User: My target is phage tail assembly chaperone G from Jeotgalibacillus aurantiacus: MEITLQVIDEQNEVEEKHFSVPFVPASTMLAYFEIEEKIENKKQLKPSEIKLYVDLIVKTFRNQFTAEEFFDGVPSHQLMGVITEFILSINKDPYADKKGEPSGERQKTVN

My starting design is a 78-residue minibinder: SRRRRSASEREELREIYRYILRRYVRARARYDRVARELAAGDGSEDEEEADEFQLIRLATLLQAYARMLLWLAPELNQ

Structure prediction before any mutation:
């Protein structure tokens, strides 16, 4: 799972920083349950409620960035999309793409 | 040796199962309500985006809860 933050350098130019984690841990799923116990019925979320998801993202990425760096590094129109992608990742099997993958080389290689 | 559970352990599993089931039923009812509201199509673009986000959150919960219930069900009477 990856997140890209936009960072403005001293020349006022945008630089992208890429962060990744190999999988979403079970502790993230449990913390997600706790968040949703509070707000699953809410349609419109307050900034403090959005921050609950951002704090979970930061923890899942093992503090490679802070919540402040996250909010400063995500364009405003992309914020909910980034959070949405993170939520969708919680139930993904990290090995589905790697383990069941393409050994077609062995079948196709004539030698 | 066999994986036999004590009466106390079985009751703990039943309590966990009941808790997850209550959470599932509640989240499913909310999912269905929000889905109906979205399908009615009378919200603004911002309201529709909020509904879609809420459906994603609820679907994520429901998927996780359903897996836990399927795992727990055969263990309750062992």
């Amino acid at each position: 799972m990856e997140i890209t933050l936009q960072v403005i350098d001293e020349q006022n130019e945008v630089e992208e920083k890429h962060f990744s984690v190999p999988f979403v841990p079970a502790s993230t799923m449990l913390a997600y349950f706790e968040i949703e116990e509070k707000i699953e019925n809410k349609k419109q979320l307050k900034p403090s409620e959005i921050k609950l998801y951002v704090d979970l993202i930061v923890k899942t990425f093992r503090n490679q960035f802070t919540a402040e760096e996250f909010f400063d590094g995500v364009p405003s129109h992309q914020l909910m999309g980034v959070i949405t992608e993170f939520i969708l990742s919680i139930n993904k099997d990290p090995y589905a793409d790697k383990k069941g993958e393409p050994s077609g080389e062995r079948q196709k290689t004539v030698n | 040796s066999r994986r036999r559970r004590s009466a106390s352990e079985r009751e703990e599993l039943r309590e966990i199962y009941r808790y997850i089931l209550r959470r599932y039923v509640r989240a499913r009812a909310r999912y269905d309500r929000v889905a109906r509201e979205l399908a009615a199509g009378d919200g603004s673009e911002d309201e529709e985006e909020a509904d879609e986000f809420q459906l994603i959150r609820l679907a994520t919960l429901l998927q996780a809860y359903a897996r836990m219930l399927l795992w727990l069900a055969p263990e309750l009477n062992q």

Where does it sit on the target?

Reply: Its second helix lies along a helical surface that includes target Y32, F33, M80, I83 and I87. Nearby are the acidic target residues E36, E37 and E40 and a loop spanning target N41 to L45, a region the binder's first helix also reaches. All structures and binding effects here are computed predictions, not laboratory measurements. Residues belong to the binder unless marked as the target's, and each variant is compared with the parent sequence, meaning the best design so far.

User: Is the E47->Q, R57->G variant worth synthesizing if my goal is tighter predicted binding?

Reply: E47 only grazes target Q44. R57 forms a salt bridge with target E36, rests against target L45, and hydrogen-bonds to target Y32, Y53 and the backbone of target I39 and K42. No, the variant is predicted to bind far worse. It has no reliable pose, probably because glycine gives up the arginine side chain's polar network and can destabilize a helix.

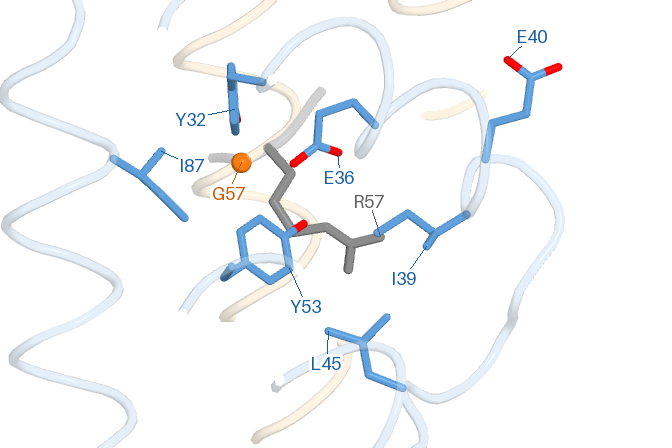
R57->G is shown near target Y32, E36 and Y53, with the old side chain gray, the new residue orange and target residues blue. The close-ups each come from a single predicted structure, whose polar contacts are dashed; the discussion ignores those that don't recur across predictions.

User: So if I introduce R23->T and R57->Y, does predicted binding go down?

Reply: R23 lies against target E37, while R57 holds the network around target E36. Yes, predicted binding drops sharply. No dependable placement emerges. Tyrosine offers bulk but no positive charge, so it likely cannot stand in for arginine, though R23->T may contribute.

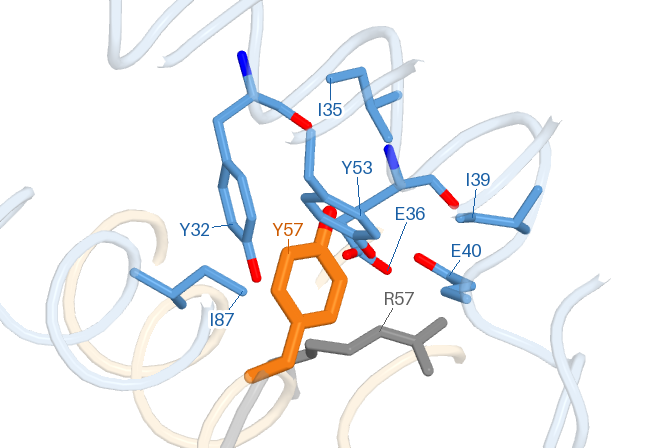
R57->Y is overlaid on the parent's pose, near target Y32, E36 and Y53.

User: Evaluate how E47->H with L61->F affects this binder compared with the parent sequence.

Reply: E47 brushes target Q44, and L61 nestles among target Y32, F33 and E36. The variant is predicted to underperform the parent. Its pose is uncertain. A rigid ring may fit poorly in leucine's space, but the substitutions are not tested separately.

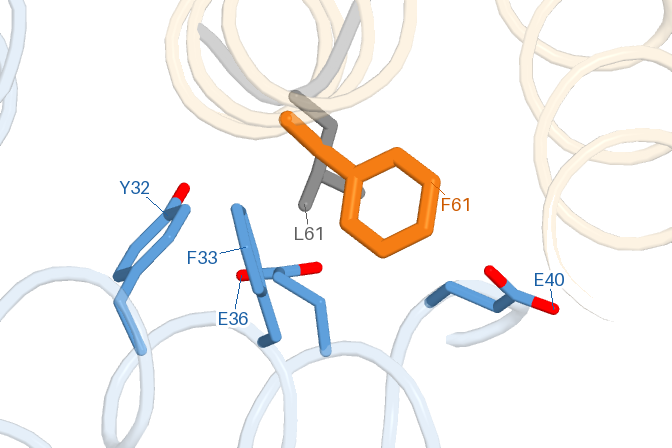
L61->F is shown with target Y32, F33, E36 and E40.

User: Is F53->E worth synthesizing for tighter predicted binding?

Reply: F53 sits against target L45, M80, I83 and I87. No, it is expected to bind far worse. No convincing complex forms, most likely because a charged carboxylate is costly to bury in this hydrophobic patch.

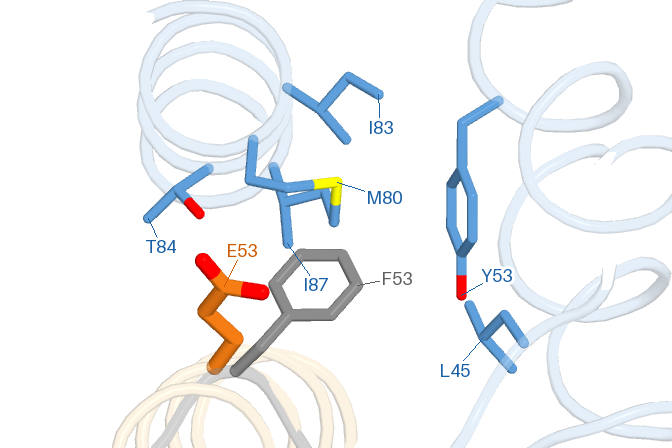
F53->E is overlaid on the parent's pose, near target L45, M80, I83 and I87.

User: If I introduce L61->Y and R67->N, is binding expected to go down?

Reply: L61 contacts target Y32, F33 and E36, and R67 hydrogen-bonds to the backbone of target N91. Yes, predicted binding drops. There is no trustworthy pose to inspect. Position 61 may again disfavor a ring, or the shorter asparagine may fail to reach target N91.

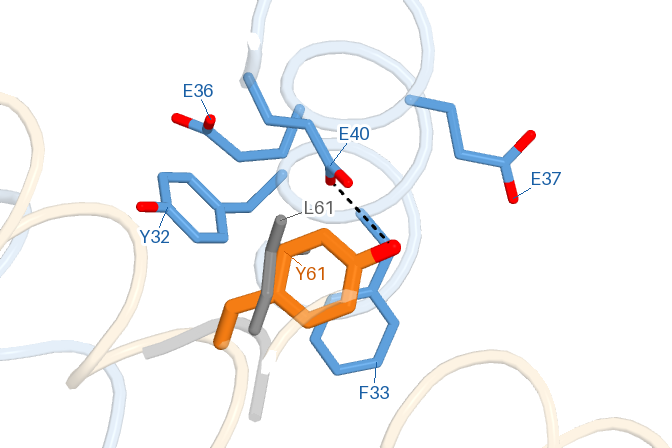
L61->Y is shown with target Y32, F33, E36 and E37.

User: Evaluate D51->N against the parent sequence.

Reply: D51 lies against target K43 and forms a salt bridge with it. The variant is predicted to outperform the parent, so D51->N is carried forward. N51 hydrogen-bonds to target K43, while R30 loses its hydrogen bond to target N41. A neutral amide apparently suits this lysine, though the contacts do not explain why it beats a salt bridge.

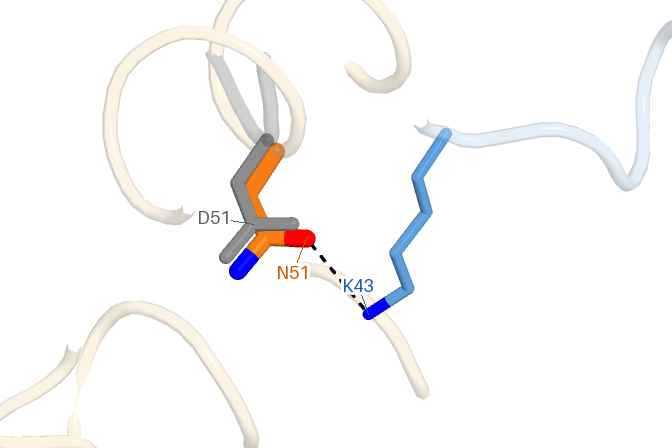
D51->N is shown beside target K43.

User: Is A50->N with L61->K worth making if I want higher predicted affinity?

Reply: A50 touches target K43, and L61 in the new parent meets target Y32, F33, E36 and E40. No, it is predicted to bind worse. N50 adds contact with target Q44. K61 keeps target F33 and forms a salt bridge with target E40, but leaves target Y32 and E36. The new charge pair seems a poor trade for leucine's packing.

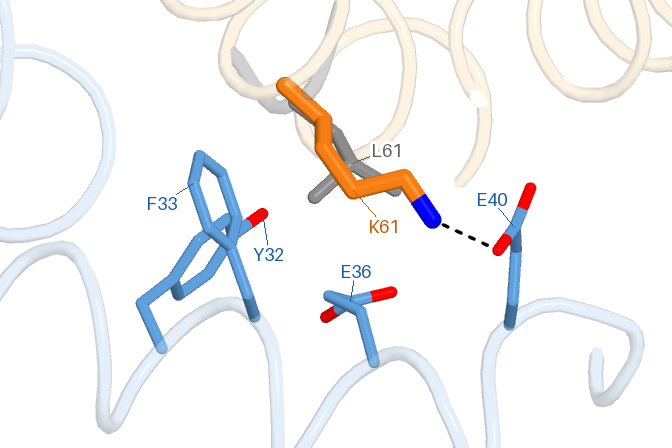
L61->K is shown with target Y32, F33, E36 and E40.

User: So if I introduce R26->K and A50->V, does modelled binding go down?

Reply: R26 has no consistent target partner, and A50 touches target K43. No, predicted binding holds steady, and the parent stays. K26 skims target E40, and V50 reaches target K43 and Q44. These small gains may be too exposed to matter.

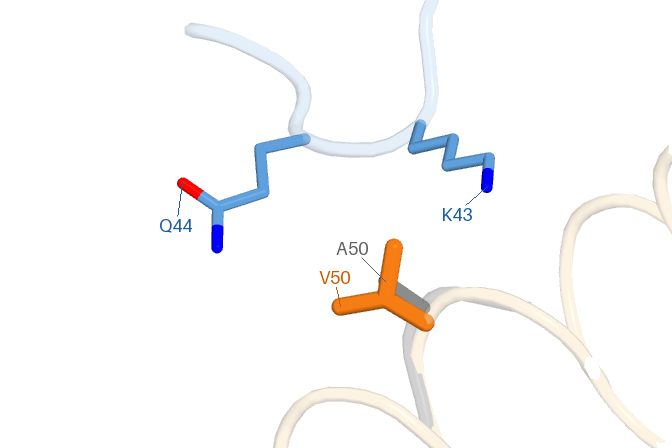
A50->V is shown with target K43 and Q44.

User: Evaluate how Y65->V with M68->W compares with the parent sequence.

Reply: Y65 and M68 both lean on target F33. The variant is predicted to roughly match the parent and is not kept. V65 still meets target F33, and W68 spreads across target M29, L30 and F33, while L61 loses target Y32. Gains and losses in packing may cancel.

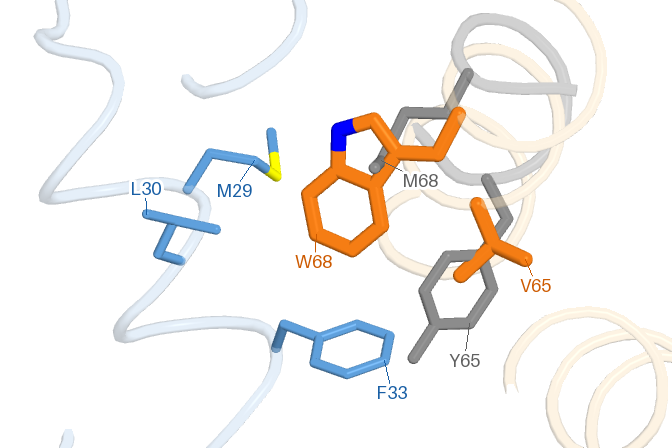
M68->W and Y65->V are shown with target M29, L30 and F33.

User: Is the A27->W, R57->V variant worth synthesizing for tighter predicted binding?

Reply: A27 scarcely reaches target E40, while R57 ties target E36 and Y53 to the loop backbone. No, it is expected to bind worse. W27 lies against target E40. V57 still touches target E36, but the salt bridge and hydrogen bonds are gone. As with glycine and tyrosine, losing arginine's charge and reach is the likely cost.

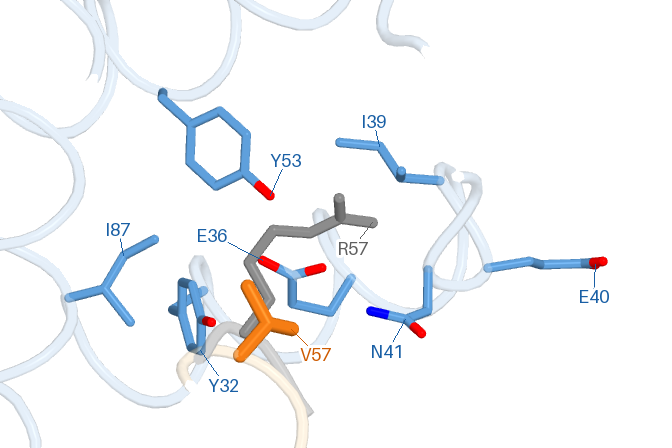
R57->V is shown with target Y32, E36, I39 and Y53.

User: If I introduce E37->D and D46->Y in the binder, is binding predicted to go down?

Reply: Binder E37 forms a salt bridge with target K43, and D46 grazes target Q44. No, modelled binding holds steady, so the parent is unchanged. D37 keeps the salt bridge, and Y46 settles against target Q44. The charge is conserved, and extra contact with target Q44 again seems to add little.

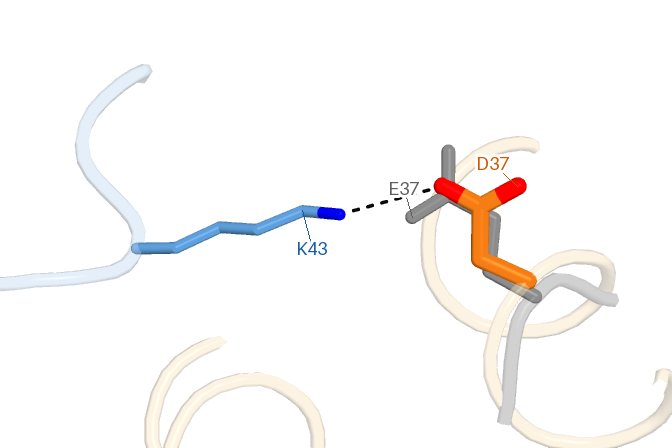
Binder E37->D is shown beside target K43.

User: Evaluate R23->Y against the parent sequence.

Reply: R23 rests against target E37 and forms a salt bridge with target E40. The variant is expected to perform about the same and is not kept. Y23 hydrogen-bonds to target E37 as Y19 loses that bond. R30 lets go of target E40, while L58 gains target N41. This looks like an even exchange, suggesting that position 23 does not require a charge.

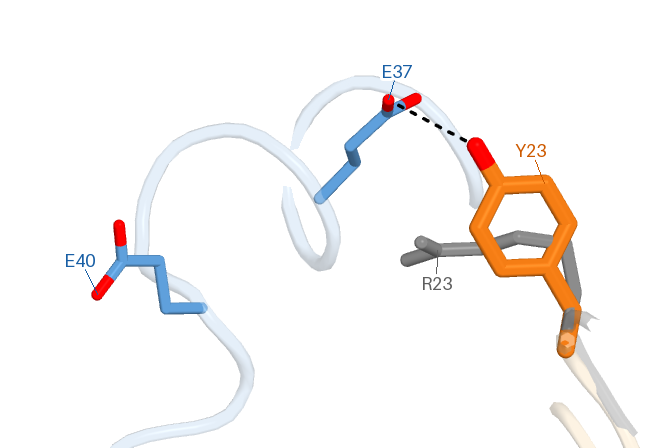
R23->Y is shown with target E37 and E40.

User: Is E48->R with M68->V worth synthesizing if my goal is higher predicted affinity?

Reply: E48 makes no lasting contact with the target, and M68 leans on target F33. Yes, it is likely worth it: predicted binding improves, and this becomes the parent sequence. R48 also lacks a steady partner, and V68 keeps target F33. Elsewhere, R23 gains a salt bridge with target E37, and R30 regains its hydrogen bond to target N41. Valine may seat better, or added positive charge may suit the acidic patch, but neither substitution can be credited alone.

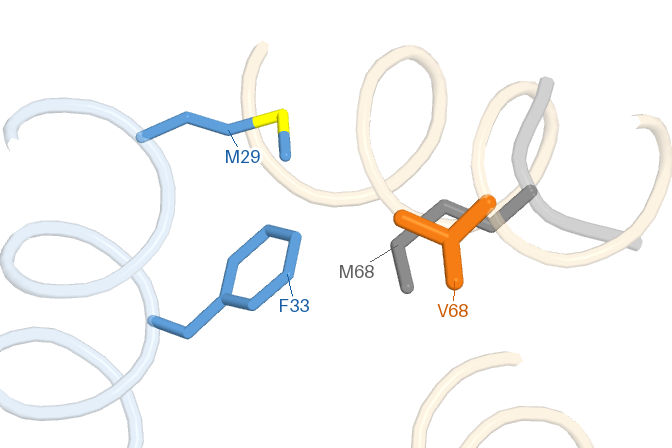
M68->V is shown with target M29 and F33.

User: So if I introduce V34->N and A64->V, does computed binding go down?

Reply: V34 brushes target K43, and A64 fits against target M29 and F33. Yes, predicted binding drops sharply. N34 still only brushes target K43. V64 keeps target M29, but both it and V68 lose target F33. A branched side chain at 64 may wedge the surfaces apart, although asparagine could also weaken the first helix.

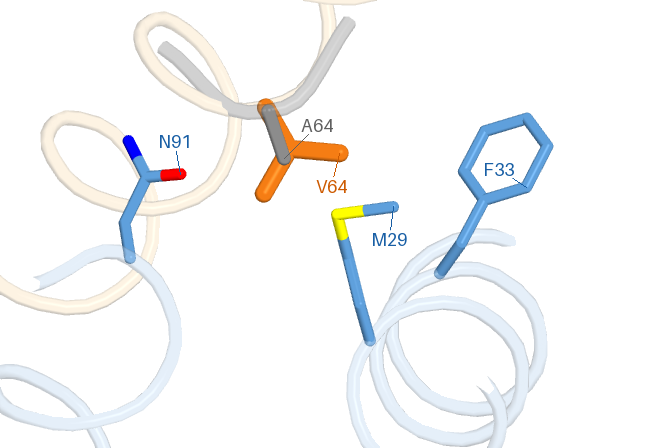
A64->V is shown with target M29, F33 and N91.

User: Evaluate how Q54->L with A64->G compares with the parent sequence.

Reply: Q54 hydrogen-bonds to the backbone of target E40 and touches target K43, while A64 meets target M29 and F33. The variant is predicted to outperform the parent, and both substitutions are carried forward. L54 lies against target N41 and K43, and G64 only skims target M29, F33 and N91. E47 gains a salt bridge with target K43 and L58 reaches target N41, while R23 and R26 lose their salt bridges with target E40. Leucine may fit the loop better, and glycine may ease a tight spot, but their effects cannot be separated.

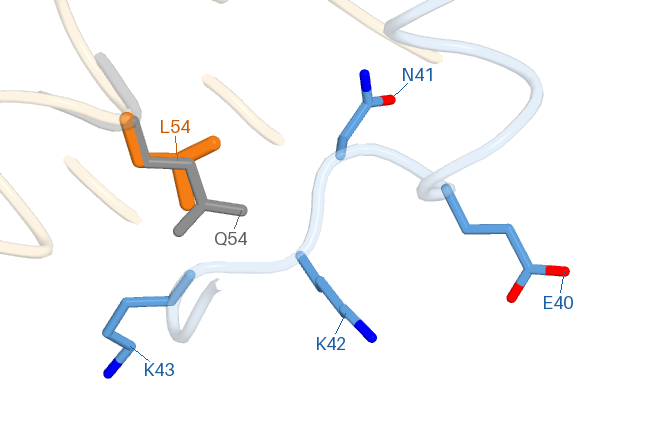
Q54->L is shown with target E40, N41, K42 and K43.

User: Is binder E37->D with Q63->M worth making for tighter predicted binding?

Reply: Binder E37 pairs with target K43, and Q63 rests against target N91. Probably not; predicted binding looks unchanged, and the parent stays. M63 keeps the contact with target N91, while D37 loses the salt bridge, which suggests that this charge pair contributes little here.

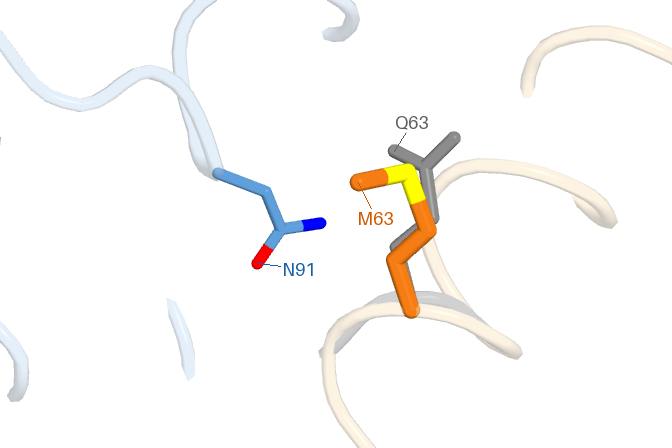
Q63->M is shown beside target N91.

User: Which design comes out best overall?

Reply: The one carrying E48->R, D51->N, Q54->L, A64->G and M68->V, which is predicted to bind far better than the start and has a confidently modelled interface. Its sequence is: SRRRRSASEREELREIYRYILRRYVRARARYDRVARELAAGDGSEDEREANEFLLIRLATLLQGYARVLLWLAPELNQ

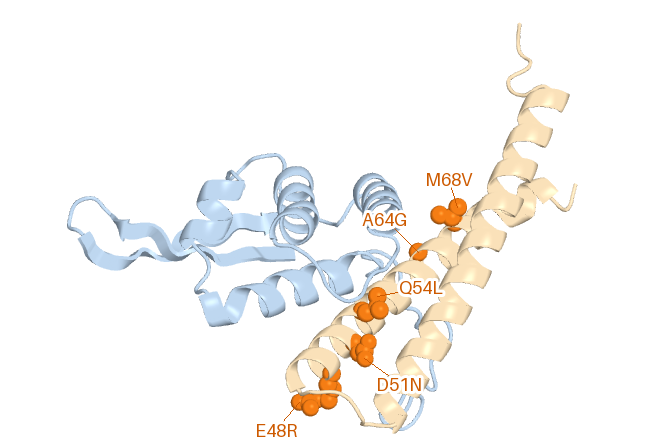
The whole complex is shown with the target pale blue, the binder pale orange and side chains that differ from the start as orange spheres.

User: What does this target want from a binder?

Reply: The predictions favor an interface carried by the second helix. Position 53 wants a hydrophobic side chain such as phenylalanine against target M80, I83 and I87. Position 57 wants arginine to link target E36, Y53 and the loop backbone, and position 61 suits leucine against target Y32 and F33, though the evidence for both comes from paired substitutions. I56 and T60 extend the packing but are untested.

The favored design also has a very small residue at 64, valine at 68, and asparagine at 51 and leucine at 54 beside target K43. Positions 23, 37, 46, 50, 63 and 65 appear more tolerant. The predictions argue against an acid at 53, replacing arginine at 57, rings or lysine at 61, and added bulk at 64.